The target is a DUF1059 domain-containing protein from Rhodococcus. Its site is largely helical, pairing a charged stretch early in the chain with a methionine-containing stretch at the far end.

Target sequence: MLAKPCEQAQNCDMKHTMSDDELRRAIREIQDRAHDARKRGDDVAAEELDRTVRGYQEQMMQRL

The binder is an antibody Fv, starting from: VH: QVQLVQSGAEVKKPGSSVKVSCKASGGNFSQSPMHWVRQAPGQGLEWMGGILPDLGLIDYNQRFKGRVTITADESTSTAYMELSSLRSEDTAVYYCARAEKSENDVTYVAYWGQGTLVTVSS VL: DIVMTQTPLSLSVTPGQPASISCRSSQSLVNSLGINLLHWYLQKPGQSPQLLIYFASTRGSGVPDRFSGSGSGTDFTLKISRVEAEDVGVYYCMQKPGFPRTFGQGTKLEIK

This is the structural model for those sequences.
């Protein structure tokens, strides 16, 4: 199950609302969705999902 | 109790490579960041990079980009640092260091290996 | 790179007297949660570094209470209320929020 995304990005700091476990789950789930999008040939969706994963991975890197 | 045991000292020629291992015991290897820090003789500490083993996320100090490779093997709880194209100024003690995590998921380097002396000489 | 500047680089202290070490960063070290990502380590002669203080003011496990840390933002201080012979070594501050992580130059503490 994905961590709940912020419904209003202007009013939410995504970097500070998610636990490590929530970030790990979000990364795995969105990577799976990007993989599925590539399998069906939807490269636009795959690229958008890849950007979202990169954002979560950057949050994890800050916690190193 | 967390312990970090590193591989033994090495003597290398310029232009070669070295791979230092760091075996962890205690704690959660897969979810704990592992850092590499070096110290040249009589000098201070220099961060080389770090890895989060379970996600395979790695960050390198750009001073070493292209020469340093950091990896981890979760099955043996062992981290590795490989430094290539060695020069005499790479002579240093190389430390692995393991982070601990606070309740807010913010980490800090807490435990250090015994260090591995790498000497680069012609 | 965030530059970490320690002062003094060397100090000589009579046993039982206090010591104070300053660490200044070129950029703020506070994260968005208000946590100062500044840590202090002691490297005793011939040993690996060991954690003293994390998050500017929290003592690591087993660290004597004569060690205290303070400061916020860019200015941090490590204090030893009464120096003992076992405190000899080099003290380093380390910053985390910057990439790469960087250390201060070190402060060598000696007993006179």
């Amino acid at each position: 199950m994905l961590a709940k995304p912020c419904e209003q990005a202007q009013n939410c700091d995504m970097k500070h609302t998610m636990s490590d476990d929530e970030l790990r789950r979000a990364i795995r789930e969105i990577q799976d969705r990007a993989h599925d999008a590539r399998k069906r040939g939807d490269d636009v969706a795959a690229e958008e999902l890849d950007r979202t994963v990169r954002g979560y991975q950057e949050q994890m890197m800050q916690r190193l | 109790q967390v312990q970090l045991v590193q591989s033994g000292a090495e003597v290398k020629k310029p232009g070669s490579s070295v791979k230092v291992s760091c075996k962890a015991s205690g704690g959660n290897f897969s979810q704990s960041p592992m850092h590499w820090v070096r110290q040249a003789p009589g000098q201070g500490l220099e961060w080389m990079g770090g890895i989060l083993p379970d996600l395979g996320l790695i960050d390198y100090n750009q001073r070493f980009k292209g020469r340093v490779t950091i990896t981890a093997d979760e099955s043996t709880s062992t981290a590795y640092m490989e430094l290539s194209s060695l020069r005499s100024e790479d002579t240093a003690v190389y430390y692995c260091a393991r982070a601990e995590k606070s309740e807010n998921d913010v980490t800090y380097v807490a435990y250090w290996g015994q260090g591995t002396l790498v000497t680069v000489s012609s | 790179d965030i530059v970490m500047t320690q002062t003094p680089l060397s100090l000589s202290v009579t046993p039982g007297q206090p010591a104070s070490i300053s660490c200044r960063s070129s950029q703020s070290l506070v994260n968005s949660l208000g946590i100062n990502l500044l840590h202090w380590y002691l490297q005793k002669p011939g040993q690996s570094p060991q954690l003293l203080i994390y998050f500017a003011s929290t003592r690591g496990s087993g660290v004597p209470d004569r060690f205290s840390g303070s400061g916020s933002g860019t200015d941090f201080t490590l204090k030893i209320s009464r120096v003992e012979a076992e405190d000899v070594g080099v003290y380093y501050c380390m910053q985390k929020p910057g990439f790469p992580r960087t250390f201060g130059q070190g402060t060598k503490l000696e007993i006179k």

Numbering runs sequentially along each chain shown, without an antibody scheme, and binder residues are marked VH or VL. Nothing here is measured in an experiment: structures and effects on binding are all computational predictions.

## Round 1: VH D59L and VL S32T

Problem: VH D59 rests against target M61, while VL S32 grazes target H16. What do VH D59L and VL S32T do together?

Solution: The pair ranks about level with the start and is not kept. The leucine reaches target M61 and L64, the threonine has no steady contact, and VL K96 loses its hydrogen bond to the target L64 backbone. Gains and losses may cancel.

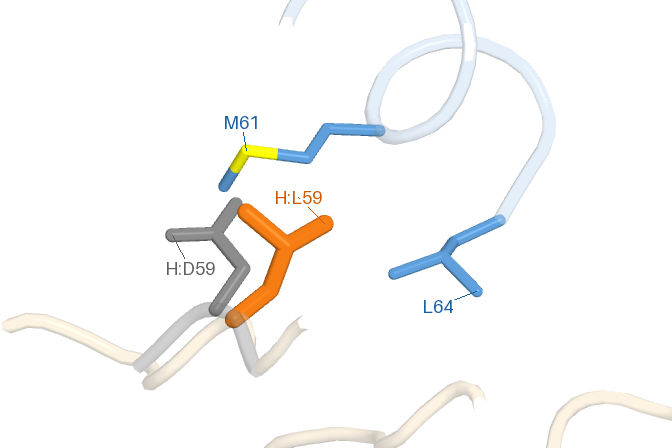
VH D59L beside target M61 and L64, with the old side chain gray, the new one orange and target residues blue. Each close-up shows one of several predicted models, with close polar atoms joined by dashes; only those that persist from model to model count as bonds in the text.

## Round 2: VL S32E and K96M

Problem: VL S32 brushes target H16, and VL K96 lies against target R63 and L64, hydrogen-bonding to their backbones. How do VL S32E and K96M fare?

Solution: This variant ranks higher, and both changes carry forward. The glutamate meets target H16, the methionine only skims target L64, and VH L52, L55 and L57 each lose some packing. These contacts do not explain the gain, and neither change can take sole credit.

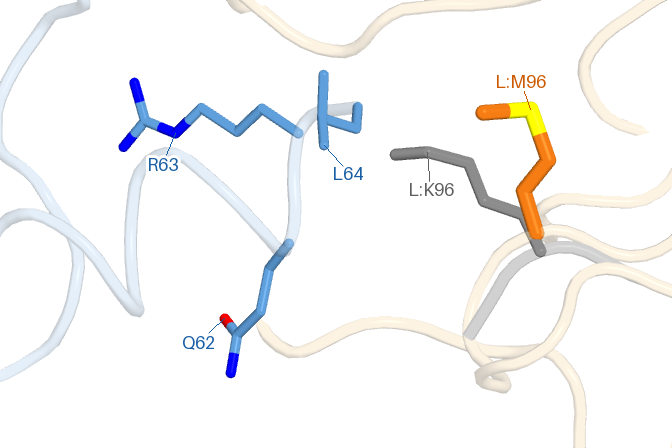
VL K96M with target Q62, R63 and L64.

## Round 3: VH G50K

Problem: VH G50, in CDR-H2, hardly reaches target L64. What happens when VH G50K adds a long side chain?

Solution: The change is predicted to be harmless, but is not adopted. Lysine contacts target M61 and L64 and hydrogen-bonds to their backbones, while VL F99 loses target Q62. The cost of burying a charge may offset the new bonds.

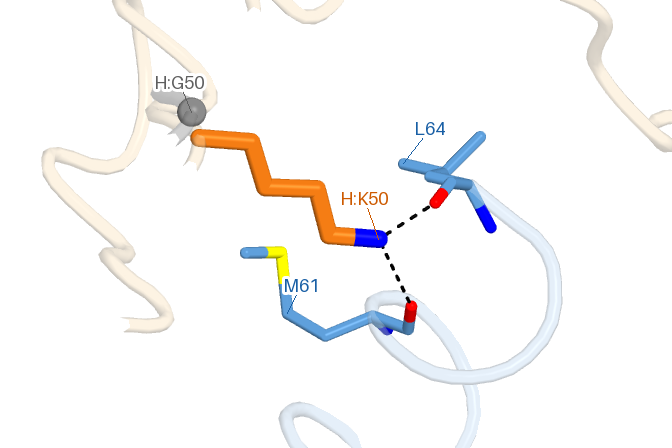
VH G50K with target M61 and L64.

## Round 4: VL P97I

Problem: VL P97 sits in CDR-L3 without a lasting target contact. Does VL P97I matter?

Solution: It is predicted to be helpful and joins the best design so far. Isoleucine merely grazes target Q62, but VL F99 gains packing against target M61, and VH L55 regains target R24. Removing proline's backbone constraint may let the loop settle better.

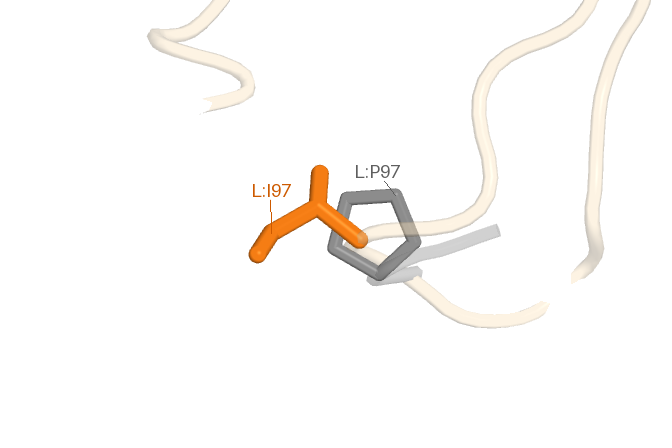
VL P97I, with no target residue close enough to draw.

## Round 5: VL V30L

Problem: VL V30, in CDR-L1, makes no steady contact with the target. What does the slightly larger side chain of VL V30L do?

Solution: The ranking is essentially unchanged, so valine stays. Leucine also fails to engage the target, which probably explains the indifference.

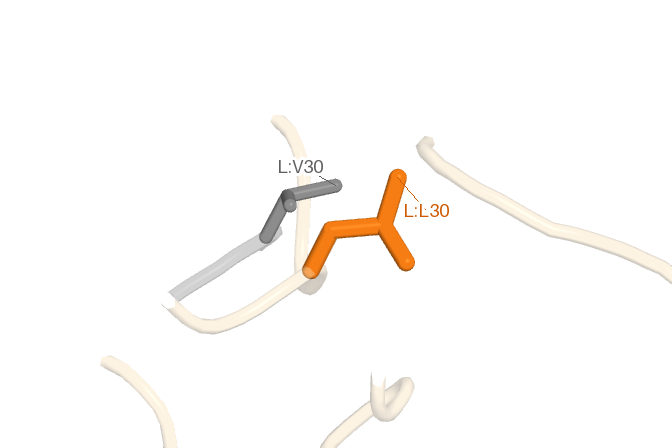
VL V30L, with no target residue near enough to show.

## Round 6: VH L52R

Problem: VH L52, in CDR-H2, lightly touches target R24, M60 and L64. How does the site respond to VH L52R?

Solution: The design ranks far lower and is set aside. Arginine forms a salt bridge with target D20 and a hydrogen bond to the target R63 backbone, but the pose shifts. VH Q31 loses target R24, VH L57 loses target Q57, and VH T107 loses its bond to target R63. A long, charged side chain seems to find polar partners only by disturbing the surrounding interface.

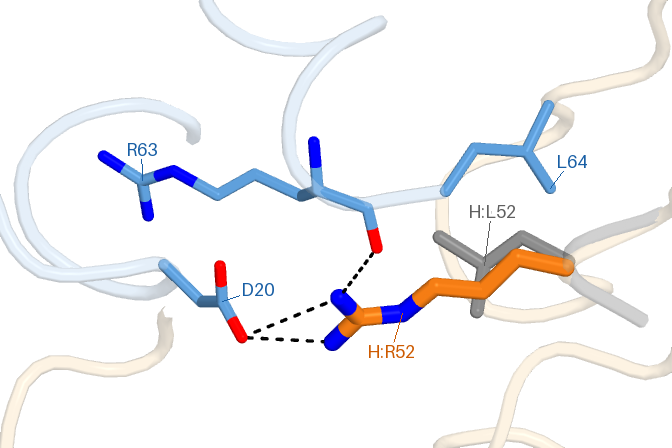
VH L52R with target D20, R63 and L64, the old binder laid onto the new pose.

## Round 7: VH D105I and VL F99Y

Problem: VH D105, in CDR-H3, hydrogen-bonds to the backbone of target D20 despite their like charges. VL F99, in CDR-L3, lies against target M61, Q62 and L64. What follows from VH D105I with VL F99Y?

Solution: The pair is predicted to be very harmful and is dropped. Isoleucine contacts target S19 and R63 but loses the hydrogen bond. Tyrosine bonds to the target M61 backbone and keeps packing only against that residue. Either loss could outweigh the relief of charge repulsion, and this round cannot separate them.

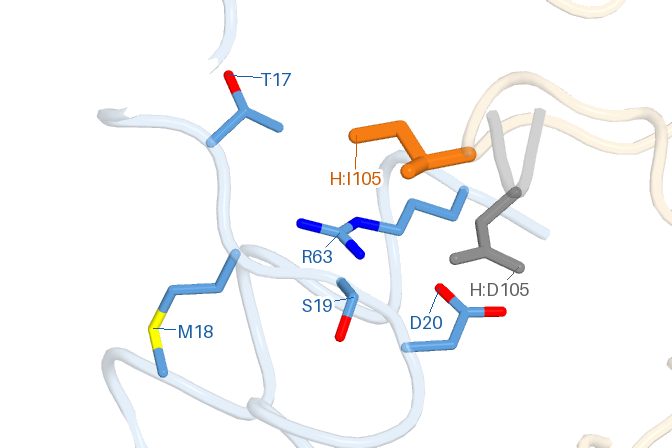
VH D105I with target T17, M18, S19, D20 and R63.

## Round 8: VH Q31E

Problem: VH Q31, in CDR-H1, leans on target R24. What does a negative charge from VH Q31E bring?

Solution: It ranks about the same and is not retained. Glutamate keeps the contact and adds a backbone hydrogen bond with target R24, but sits near the negative target D21, which may cancel any benefit.

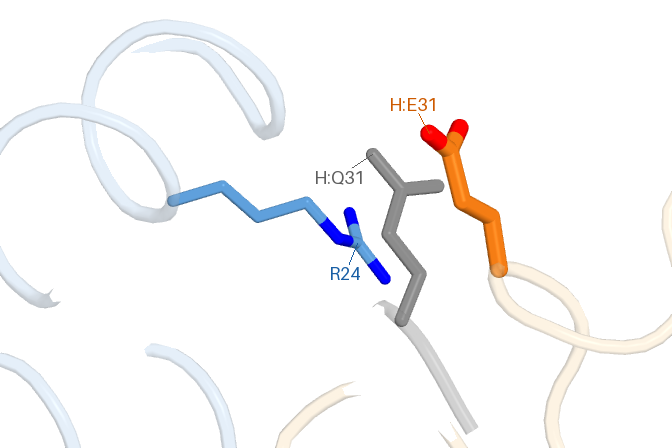
VH Q31E with target R24.

## Round 9: VH Q31K

Problem: With VH Q31 still against target R24, what about the opposite charge, VH Q31K?

Solution: Again the ranking hardly moves, and glutamine remains. Lysine has the same packing and backbone bond with target R24 as glutamate, plus a salt bridge to target D21. Since all three residues perform alike, their shared packing probably matters more than charge.

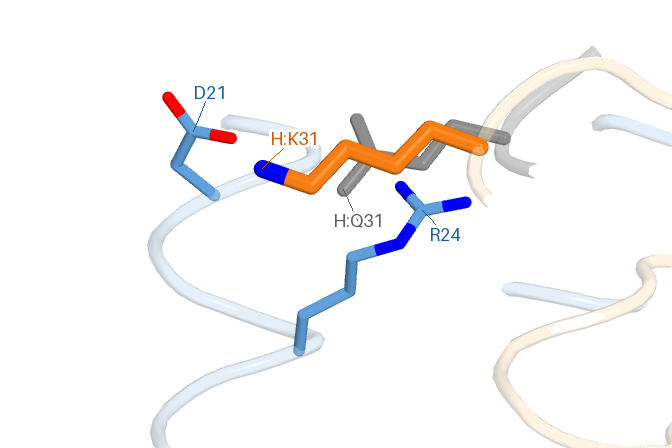
VH Q31K with target D21 and R24.

## Round 10: VL L33Q

Problem: VL L33 contacts target H16 in the starting design but has no steady partner in the best design so far. Does the polar change VL L33Q make a difference?

Solution: It is predicted to be harmless, with no gain to carry forward. Glutamine just brushes target T17, suggesting that this CDR-L1 position is peripheral.

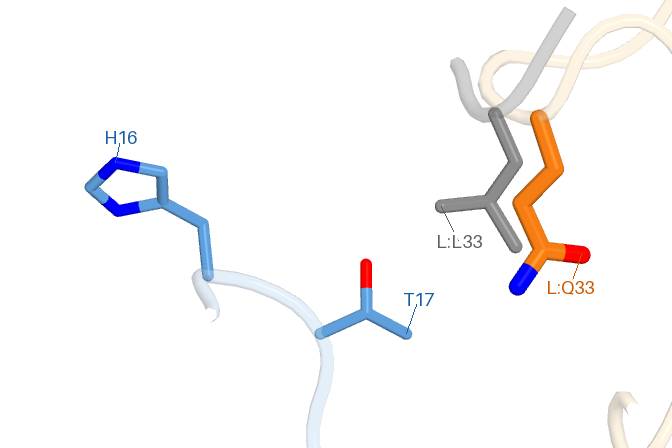
VL L33Q with target H16 and T17.

## Round 11: VL E32S and F99L

Problem: VL E32 now grazes target K15, while VL F99 covers target M61, Q62 and L64. Where do VL E32S and F99L leave the design?

Solution: It ranks lower, and neither change is kept. Serine has no steady contact and leucine scarcely reaches target M61, although VH L52 gains packing against target L64. Losing the aromatic ring is a plausible cause, but the return to serine could contribute.

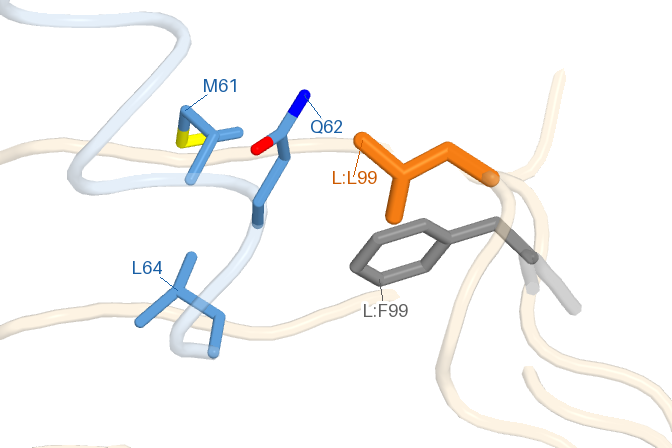
VL F99L with target M61, Q62 and L64.

## Round 12: VL E32D

Problem: VL E32 has only its glancing contact with target K15. What if VL E32D shortens the side chain and preserves the charge?

Solution: The two designs rank alike, so glutamate stays. Aspartate skims target H16 instead, and length apparently matters little for such light contacts.

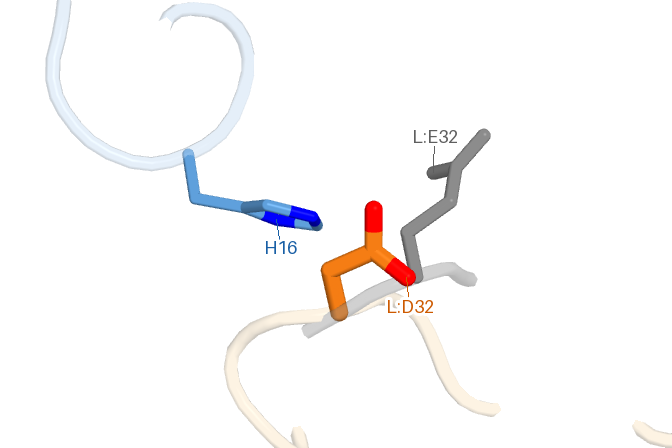
VL E32D with target H16.

## Round 13: VL F99I

Problem: The ring of VL F99 spans target M61, Q62 and L64. How does a branched hydrophobic side chain, VL F99I, compare?

Solution: This change is predicted to be harmful, and phenylalanine stays. Isoleucine makes no steady target contact, and added packing between VH L52 and target L64 does not compensate. With this position isolated, hydrophobicity alone looks insufficient: the ring's reach and flat face probably count.

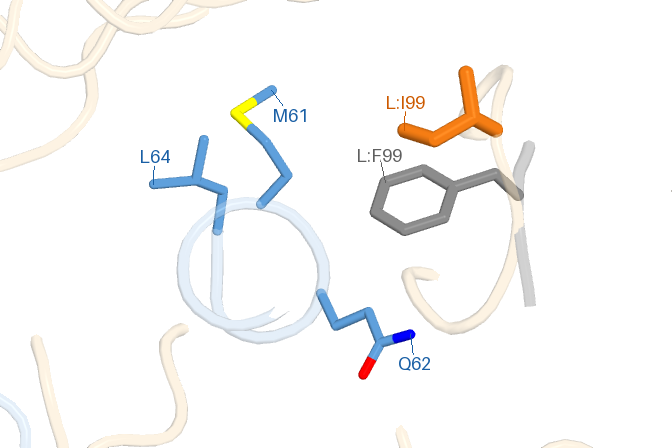
VL F99I with target M61, Q62 and L64.

## Round 14: VL V30L and G98Q

Problem: Neither VL V30 in CDR-L1 nor VL G98 in CDR-L3 holds a target contact. What comes of combining VL V30L and G98Q?

Solution: The variant ranks alongside the best design so far and does not replace it. Neither new side chain engages the target, which is likely why both are tolerated.

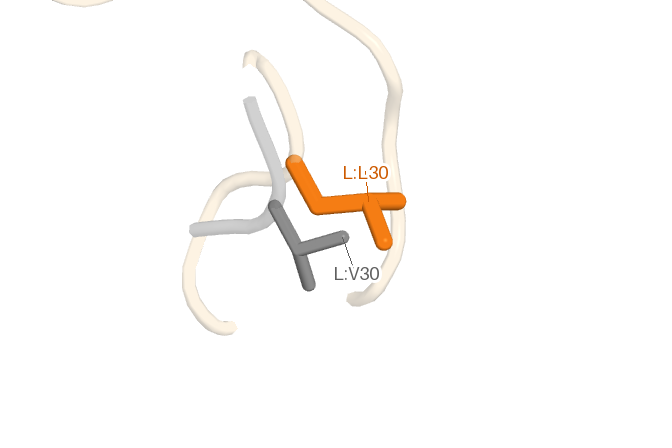
VL V30L, with no target residue within drawing range.

## Round 15: VH L52I

Problem: VH L52 still only skims target R24, M60 and L64. VH L52I moves the side chain's branch closer to the backbone. What is the effect?

Solution: The design ranks higher, and the change is kept. Isoleucine settles against target M60 and L64, although VL F99 loses its packing with target Q62. This spot seems to suit a compact hydrophobic residue, with isoleucine fitting more snugly than leucine and avoiding arginine's disruption.

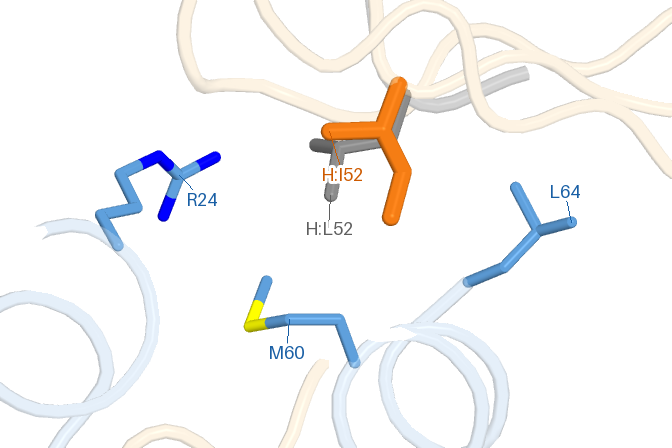
VH L52I with target R24, M60 and L64.

## The resulting design

The best design overall comes from round 15 and carries VH L52I with VL S32E, K96M and P97I. It ranks far higher than the start, though confidence in its predicted interface is moderate.

Final sequence: VH: QVQLVQSGAEVKKPGSSVKVSCKASGGNFSQSPMHWVRQAPGQGLEWMGGIIPDLGLIDYNQRFKGRVTITADESTSTAYMELSSLRSEDTAVYYCARAEKSENDVTYVAYWGQGTLVTVSS VL: DIVMTQTPLSLSVTPGQPASISCRSSQSLVNELGINLLHWYLQKPGQSPQLLIYFASTRGSGVPDRFSGSGSGTDFTLKISRVEAEDVGVYYCMQMIGFPRTFGQGTKLEIK

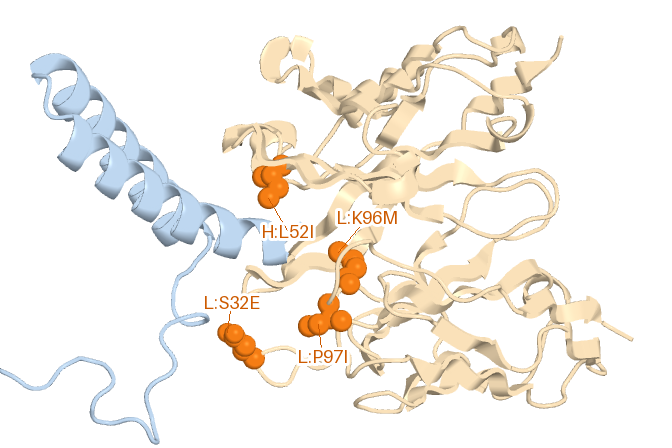
The whole final complex, with the target pale blue, the binder pale orange and side chains that differ from the start as orange spheres.

## What this target wants

The predictions favor close hydrophobic packing around target M60, M61 and L64. Isoleucine is the preferred residue among those tried at VH 52, as is phenylalanine at VL 99. VH P33, H35, L55, L57 and D59 complete the surface around this patch. Isoleucine is also favored over proline at VL 97, probably indirectly, while VL E32 and M96 are supported only as a pair.

Polar contacts border the patch in the model. VH D54 forms a salt bridge with target R24, and VH K101 with target D20. VH D105, VH T107 and VL R101 hydrogen-bond to the backbones of target D20, R63 and L64, respectively. None of these is varied alone, so their individual importance is uncertain. VH 31 accepts a long polar side chain of either charge, and VL 30, 33 and 98 tolerate the changes tried.

The predictions argue against arginine at VH 52, a smaller aliphatic residue at VL 99, and VH D105I combined with VL F99Y. Extra hydrogen bonds or salt bridges do not reliably raise the ranking, so the favored approach is to preserve the polar border and refine the fit around the hydrophobic patch.